# Minibinder variants against integration host factor subunit alpha

Target, integration host factor subunit alpha: MAITKADLVEMLHDRIGFSKKEARELVETSLNEIRLALANGEEVKLSGFGKFELRDKPPRPGRNPKTGEEVTITARRVVNFRPSQVLKARVNGERTE

Starting binder: MAFKYLRAMRELAKYAYNMVEPGQMYLLITLMMLLRRKVKEEIGEYSEKDQKEIRRRLRTAESLMRRAMRKFIEIQKHQ

Backbone model:
Amino acid sequence: MAITKADLVEMLHDRIGFSKKEARELVETSLNEIRLALANGEEVKLSGFGKFELRDKPPRPGRNPKTGEEVTITARRVVNFRPSQVLKARVNGERTE
Amino acid sequence: MAFKYLRAMRELAKYAYNMVEPGQMYLLITLMMLLRRKVKEEIGEYSEKDQKEIRRRLRTAESLMRRAMRKFIEIQKHQ
Repeated sequence: MAITKADLVEMLHDRIGFSKKEARELVETSLNEIRLALANGEEVKLSGFGKFELRDKPPRPGRNPKTGEEVTITARRVVNFRPSQVLKARVNGERTE
Repeated sequence: MAFKYLRAMRELAKYAYNMVEPGQMYLLITLMMLLRRKVKEEIGEYSEKDQKEIRRRLRTAESLMRRAMRKFIEIQKHQ
């Protein structure tokens, strides 16, 4: 289910009717906001939904899902999503009105 | 332009509904929020009747986005 930058630009241009220039600008603005936040170690908060943050993951044993072979998953930086309290309540069936 | 942004938001929500990769989800949500900001910047330029329709469509797009995020959270619980 991978979506490329080109796929998003194409959808905005062909399906929605933005000019190629504006479609590229929308996608690039969004990518740049993400790149800047990640480069600075900042969180990206989405009011009412949650936030995206970087987490440093240490090396750990893992498994190749296709072969079952044990491999070492190296240290890495990953994007983590933390839902807001409002969103958590809706997923768990709670109310926070 | 606001209705065009709203149509884009609805299409992006379809991609987000099936998204499992956190980085791509991040991009989709960020783009939808940018479009939402652009709608809010323009809404005052529309007639009162159009503003009501814009707000209705905005709520629909936000609901779709919330549904995609709920599904995404459930997927992450199993990873």

All structures and binding effects described here were computed rather than measured.

## K4F/Q24Y

In the starting binder, the initial working design, Lys4 lay against target Ile16, Gly17 and Phe18, and Gln24 against target Ala2. In predicted binding, K4F/Q24Y was a step backward. No reliable pose emerged, but the mutations may have cost hydrogen bonds to the target backbone at Gly17 and Ile3.

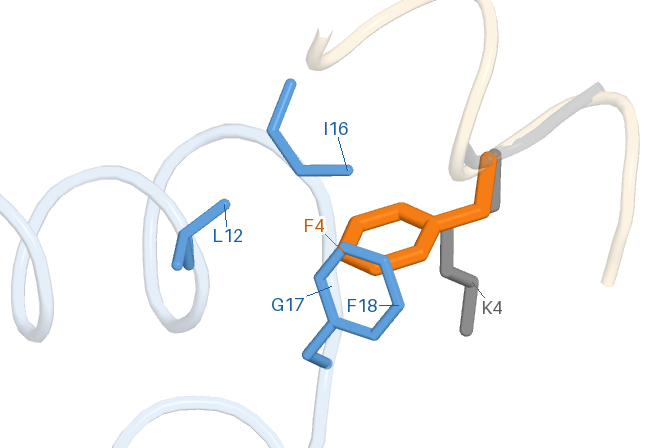
K4F overlaid on the earlier pose near target Ile16 and Phe18, with the old side chain gray, the new one orange and target residues blue. Each close-up shows one of several predicted models, with close polar atoms joined by dashes; only those that persist from model to model count as bonds in the text.

## E11D/I73K

Binder Glu11 touched target Met11 and formed a salt bridge with Arg15, while binder Ile73 met target Phe81, Pro83 and Leu87. E11D/I73K, placed in the working design, shifted predicted binding unfavorably. The candidate's placement was uncertain, though the shorter aspartate may have reached the target less well.

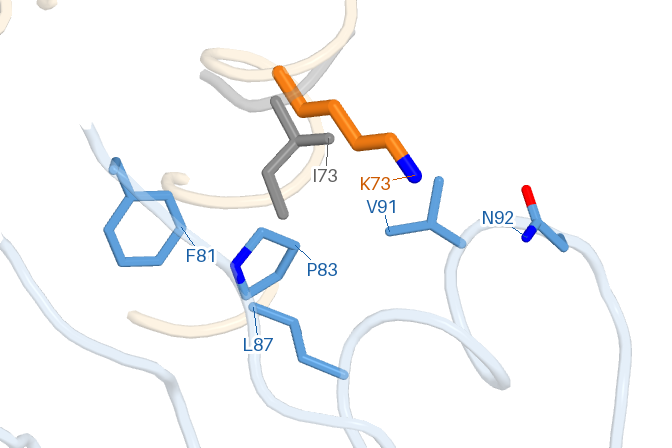
I73K overlaid on the earlier pose near target Phe81, Pro83 and Leu87.

## L31F/L34V

On the binder's second helix, Leu31 contacted target Leu26 and Ser30, and Leu34 contacted target Leu26 and Thr29. In silico, the L31F/L34V candidate's affinity declined relative to the working design. Its contacts could not be assigned; perhaps leucine's shape fitted this target helix better.

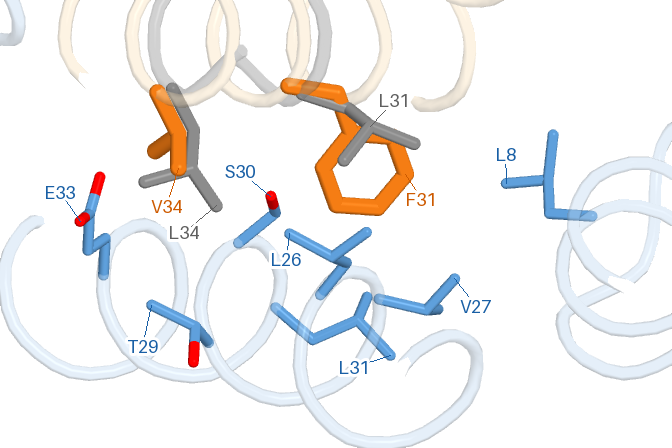
L31F/L34V overlaid on the earlier pose near target Leu26, Thr29 and Ser30.

## R7K/I73D

Binder Arg7 hydrogen-bonded to the backbone of target Ile16, and binder Ile73 covered target Phe81, Pro83 and Leu87. For modelled binding, R7K/I73D was neither a gain nor a loss, and it was not kept. Lys7 rested on target Ile16, while Asp73 made no lasting contact. New contacts from binder Met33 to target Phe49 and binder Arg36 to the target's Ser47 backbone may have compensated.

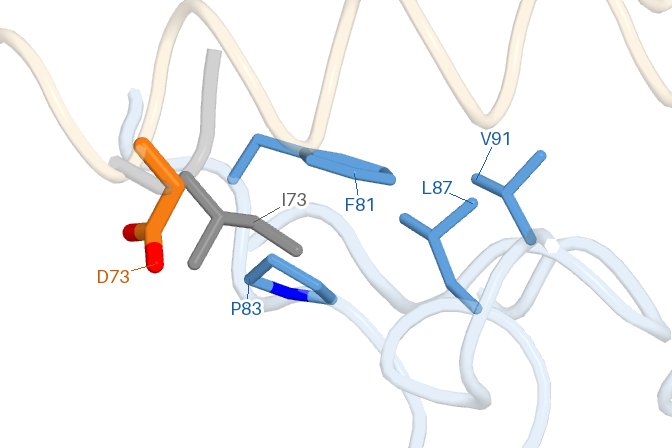
I73D beside target Phe81, Pro83 and Leu87.

## L35F/M69G

Binder Leu35 touched target Leu26, and binder Met69 lay against target Phe49 and Phe81. Introducing L35F/M69G weakened the working design's predicted binding. The pose was unresolved, but glycine removes a nonpolar side chain and tends to destabilize helices, either of which could have contributed.

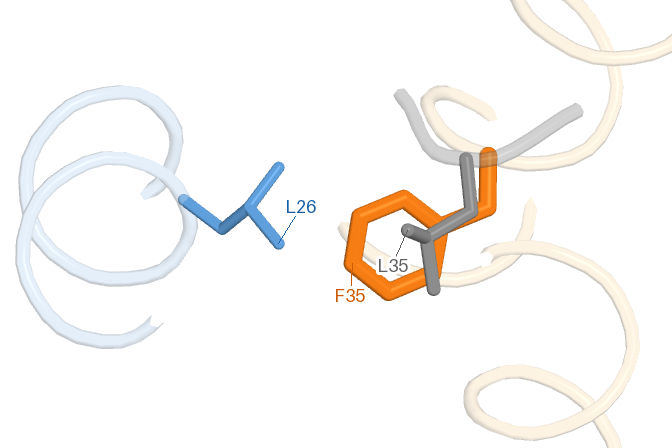
L35F overlaid on the earlier pose near target Leu26.

## Q24K/L31F

Binder Gln24 touched target Ala2 and hydrogen-bonded to the Ile3 backbone; binder Leu31 met target Leu26 and Ser30. The computed affinity of Q24K/L31F fell far below the working design's. No dependable structure explained this. Both positions had been mutated in earlier losing pairs, but neither alone.

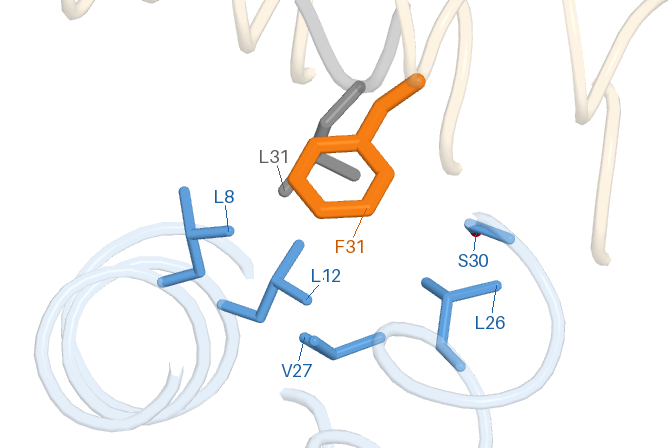
L31F beside target Leu26, Val27 and Ser30.

## L27F/E74F

Binder Leu27 nestled among target Leu8, Leu31 and Ile34, whereas binder Glu74 only grazed target Val91. In predicted binding, L27F/E74F was a setback from the working design. The candidate could not be placed reliably, although phenylalanine may have been too bulky at position 27.

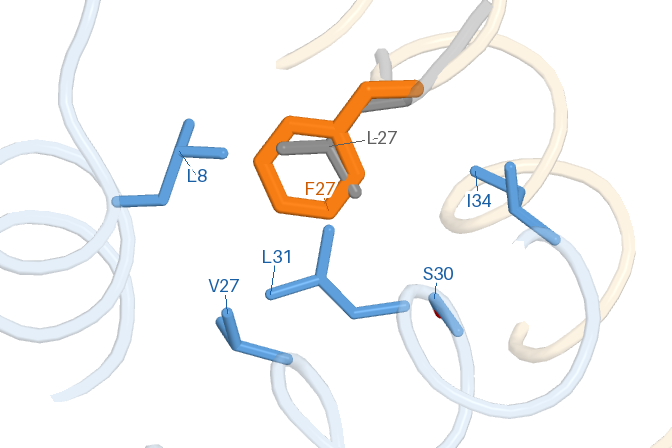
L27F among target Leu8, Leu31 and Ile34.

## K4R/R70K

Binder Lys4 contacted target Ile16 through Phe18, and binder Arg70 leaned on target Arg90 and Val91. K4R/R70K moved the working design's modelled binding in an unfavorable direction. Its geometry remained uncertain. Since both charges were preserved, side-chain shape may have mattered.

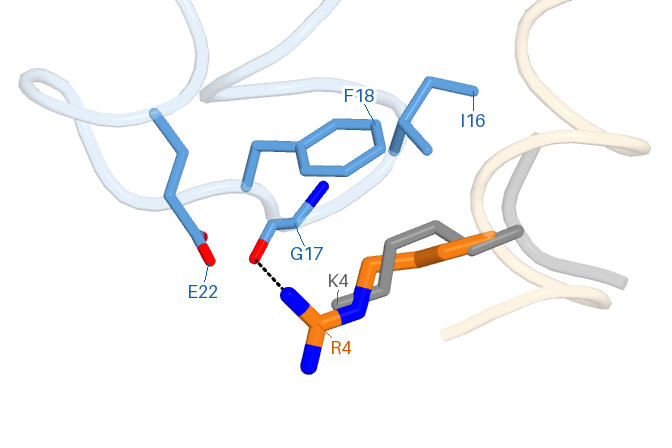
K4R near target Ile16, Gly17 and Phe18.

## K4N/Q24I

Binder Lys4 and Gln24 hydrogen-bonded to the target backbone at Gly17 and Ile3, respectively. In silico, K4N/Q24I had lower affinity than the working design. No clear pose resulted, but both bonds were plausibly at risk: asparagine is shorter than lysine, and isoleucine's side chain cannot hydrogen-bond.

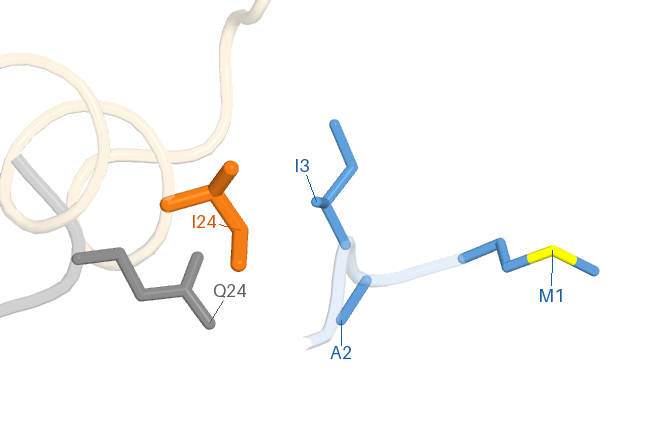
Q24I near target Met1, Ala2 and Ile3.

## N18I/R37M

Binder Asn18 brushed target Met1, and binder Arg37 formed a salt bridge with target Glu33. For computed binding, N18I/R37M was a step back, leaving the starting binder as the working design. The new contacts were uncertain, but losing the charge pair was a possible cause.

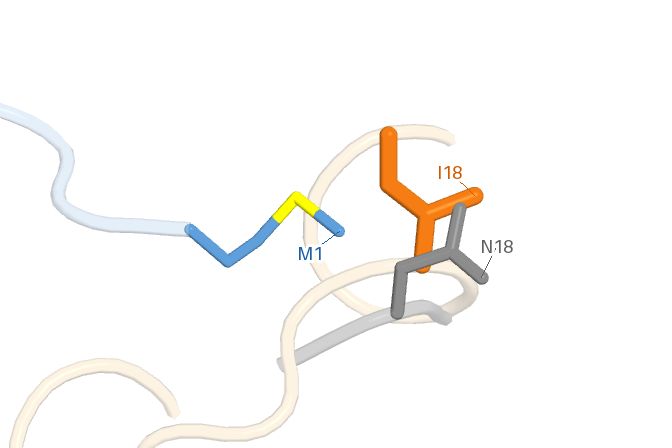
N18I overlaid on the earlier pose near target Met1.

## Y26L/R70M

Binder Tyr26 sat against target Ile34, Val44, Phe52 and Val79, and binder Arg70 against target Arg90 and Val91. Y26L/R70M shifted predicted binding very favorably, and this candidate became the working design.

The new Leu26 retained target Ile34, Val44 and Phe52, while Met70 met target Leu87 and Val91. Nonpolar side chains probably suited these hydrophobic patches better than ones bearing a hydroxyl or a charge, though the two contributions could not be separated.

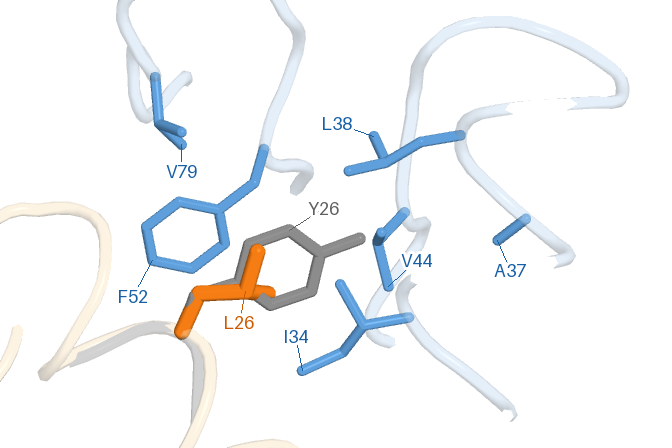
Y26L among target Ile34, Val44, Phe52 and Val79.

## Y15M/I29S

Binder Tyr15 touched target Ile3, Leu8 and Met11, and binder Ile29 touched target Leu46 and Phe52. In silico, the Y15M/I29S candidate's affinity improved over the working design, and both mutations were carried forward.

Met15 kept target Ile3, Ser29 kept target Leu46, and binder Arg36 gained a hydrogen bond to the target's Ser47 backbone. Smaller side chains may have let the helices settle better, but the contacts alone did not establish why.

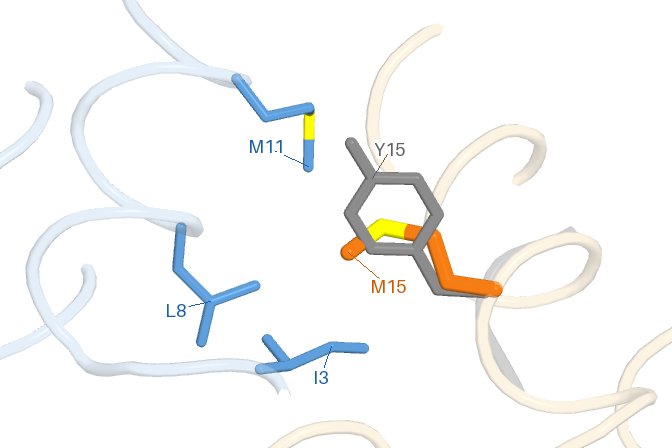
Y15M beside target Ile3, Leu8 and Met11.

## R36E/R67A

Binder Arg36 held that bond to target Ser47, and binder Arg67 formed a salt bridge with target Glu94. In predicted binding, R36E/R67A was a step backward from the working design. Neither replacement engaged the target steadily, and binder Glu62 lost contact with target Phe49. Losing one or both polar links probably contributed.

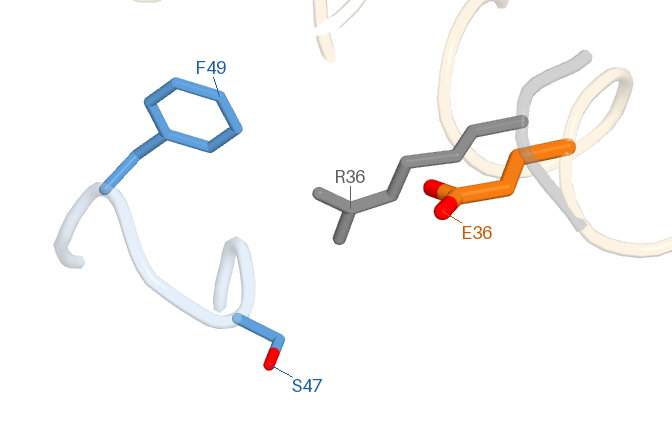
R36E near target Ser47 and Phe49.

## A8Y/R67N

Binder Ala8 rested on target Ile16, while binder Arg67 paired with target Glu94. A8Y/R67N, placed in the working design, sharply weakened modelled binding. No trustworthy pose was obtained. Tyrosine may have crowded a space suited to alanine, and asparagine could not supply the salt bridge.

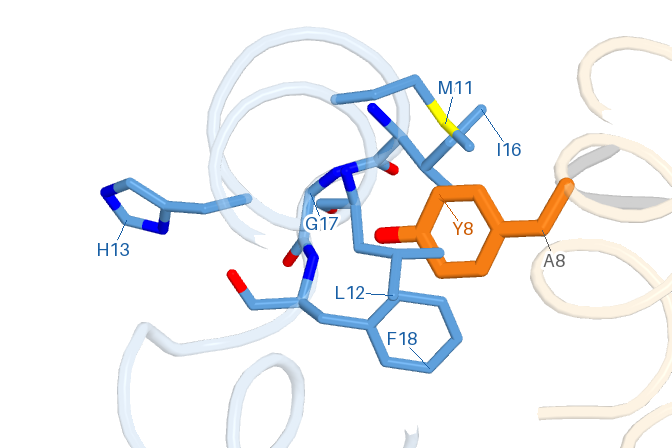
A8Y overlaid on the earlier pose near target Leu12, Ile16 and Phe18.

## L26H/M33Q

Binder Leu26 contacted target Ile34, Val44 and Phe52, and binder Met33 contacted target Leu46 and Phe49. The computed affinity of L26H/M33Q declined steeply relative to the working design.

His26 kept leucine's partners and added target Val79, while Gln33 retained only target Leu46. Among other shifts, binder Arg36 lost its bond to target Ser47. Burying polar groups against hydrophobic residues was probably costly even where contact persisted.

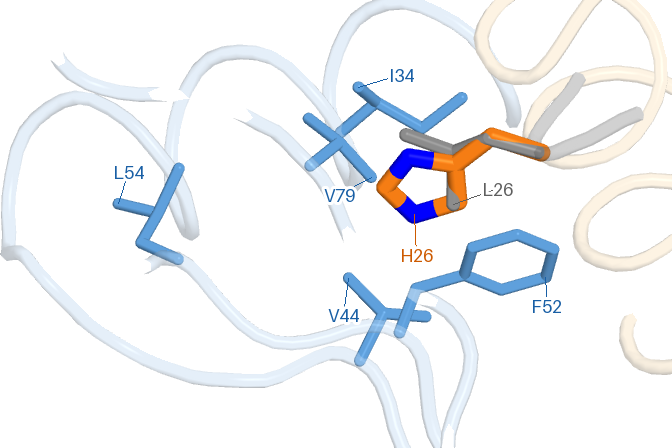
L26H among target Ile34, Val44, Phe52 and Val79.

## E11W/I73Y

Binder Glu11 touched target Met11 and paired with Arg15, and binder Ile73 now lay on target Phe81 and Pro83. In predicted binding, E11W/I73Y was an improvement over the working design, and it was kept.

Trp11 lay against target Met11 without the salt bridge, and Tyr73 against target Pro83. Binder Met69, Met70 and Gln76 gained contacts with target Phe52, Pro83 and Asn80, respectively. Broader packing along the third helix may have outweighed the lost charge pair, though neither mutation was tested alone.

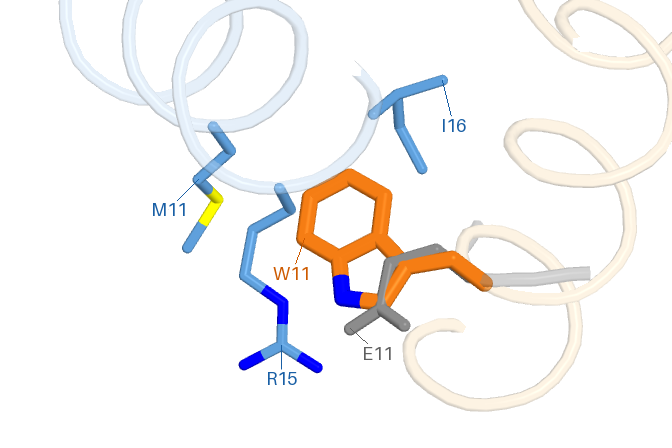
E11W beside target Met11, Arg15 and Ile16.

## E11W/Y15M/Y26L/I29S/R70M/I73Y

The best design overall combined these six mutations. It was predicted to bind far better than the starting binder, with a confidently modelled interface.

Final binder: MAFKYLRAMRWLAKMAYNMVEPGQMLLLSTLMMLLRRKVKEEIGEYSEKDQKEIRRRLRTAESLMRRAMMKFYEIQKHQ

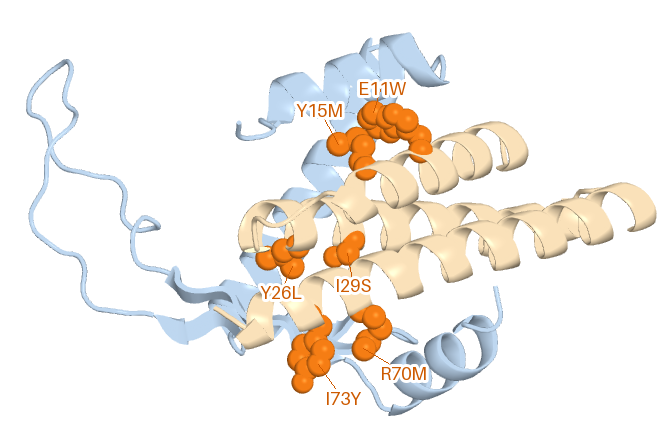
The whole final complex, with the target pale blue, the binder pale orange and side chains that differ from the start as orange spheres.

The predictions favored a mostly nonpolar binding face: binder Leu26 against target Ile34, Val44 and Phe52, binder Met33 and Met69 over target Leu46 and Phe49, and binder Met70 against target Leu87 and Val91. Binder leucines at 27, 31 and 34 lined the target's helices. The favored pairs also put aromatic residues at binder positions 11 and 73, methionine at 15 and serine at 29.

Around that face, the predictions favored keeping binder Lys4, Gln24 and Arg36 for hydrogen bonds to the target backbone, and binder Arg37 opposite target Glu33. Since all mutations came in pairs, the warnings for single binder positions are inferences: avoid aromatic bulk at 8, 27 and 31, polar side chains at 26 and 33, and glycine at 69.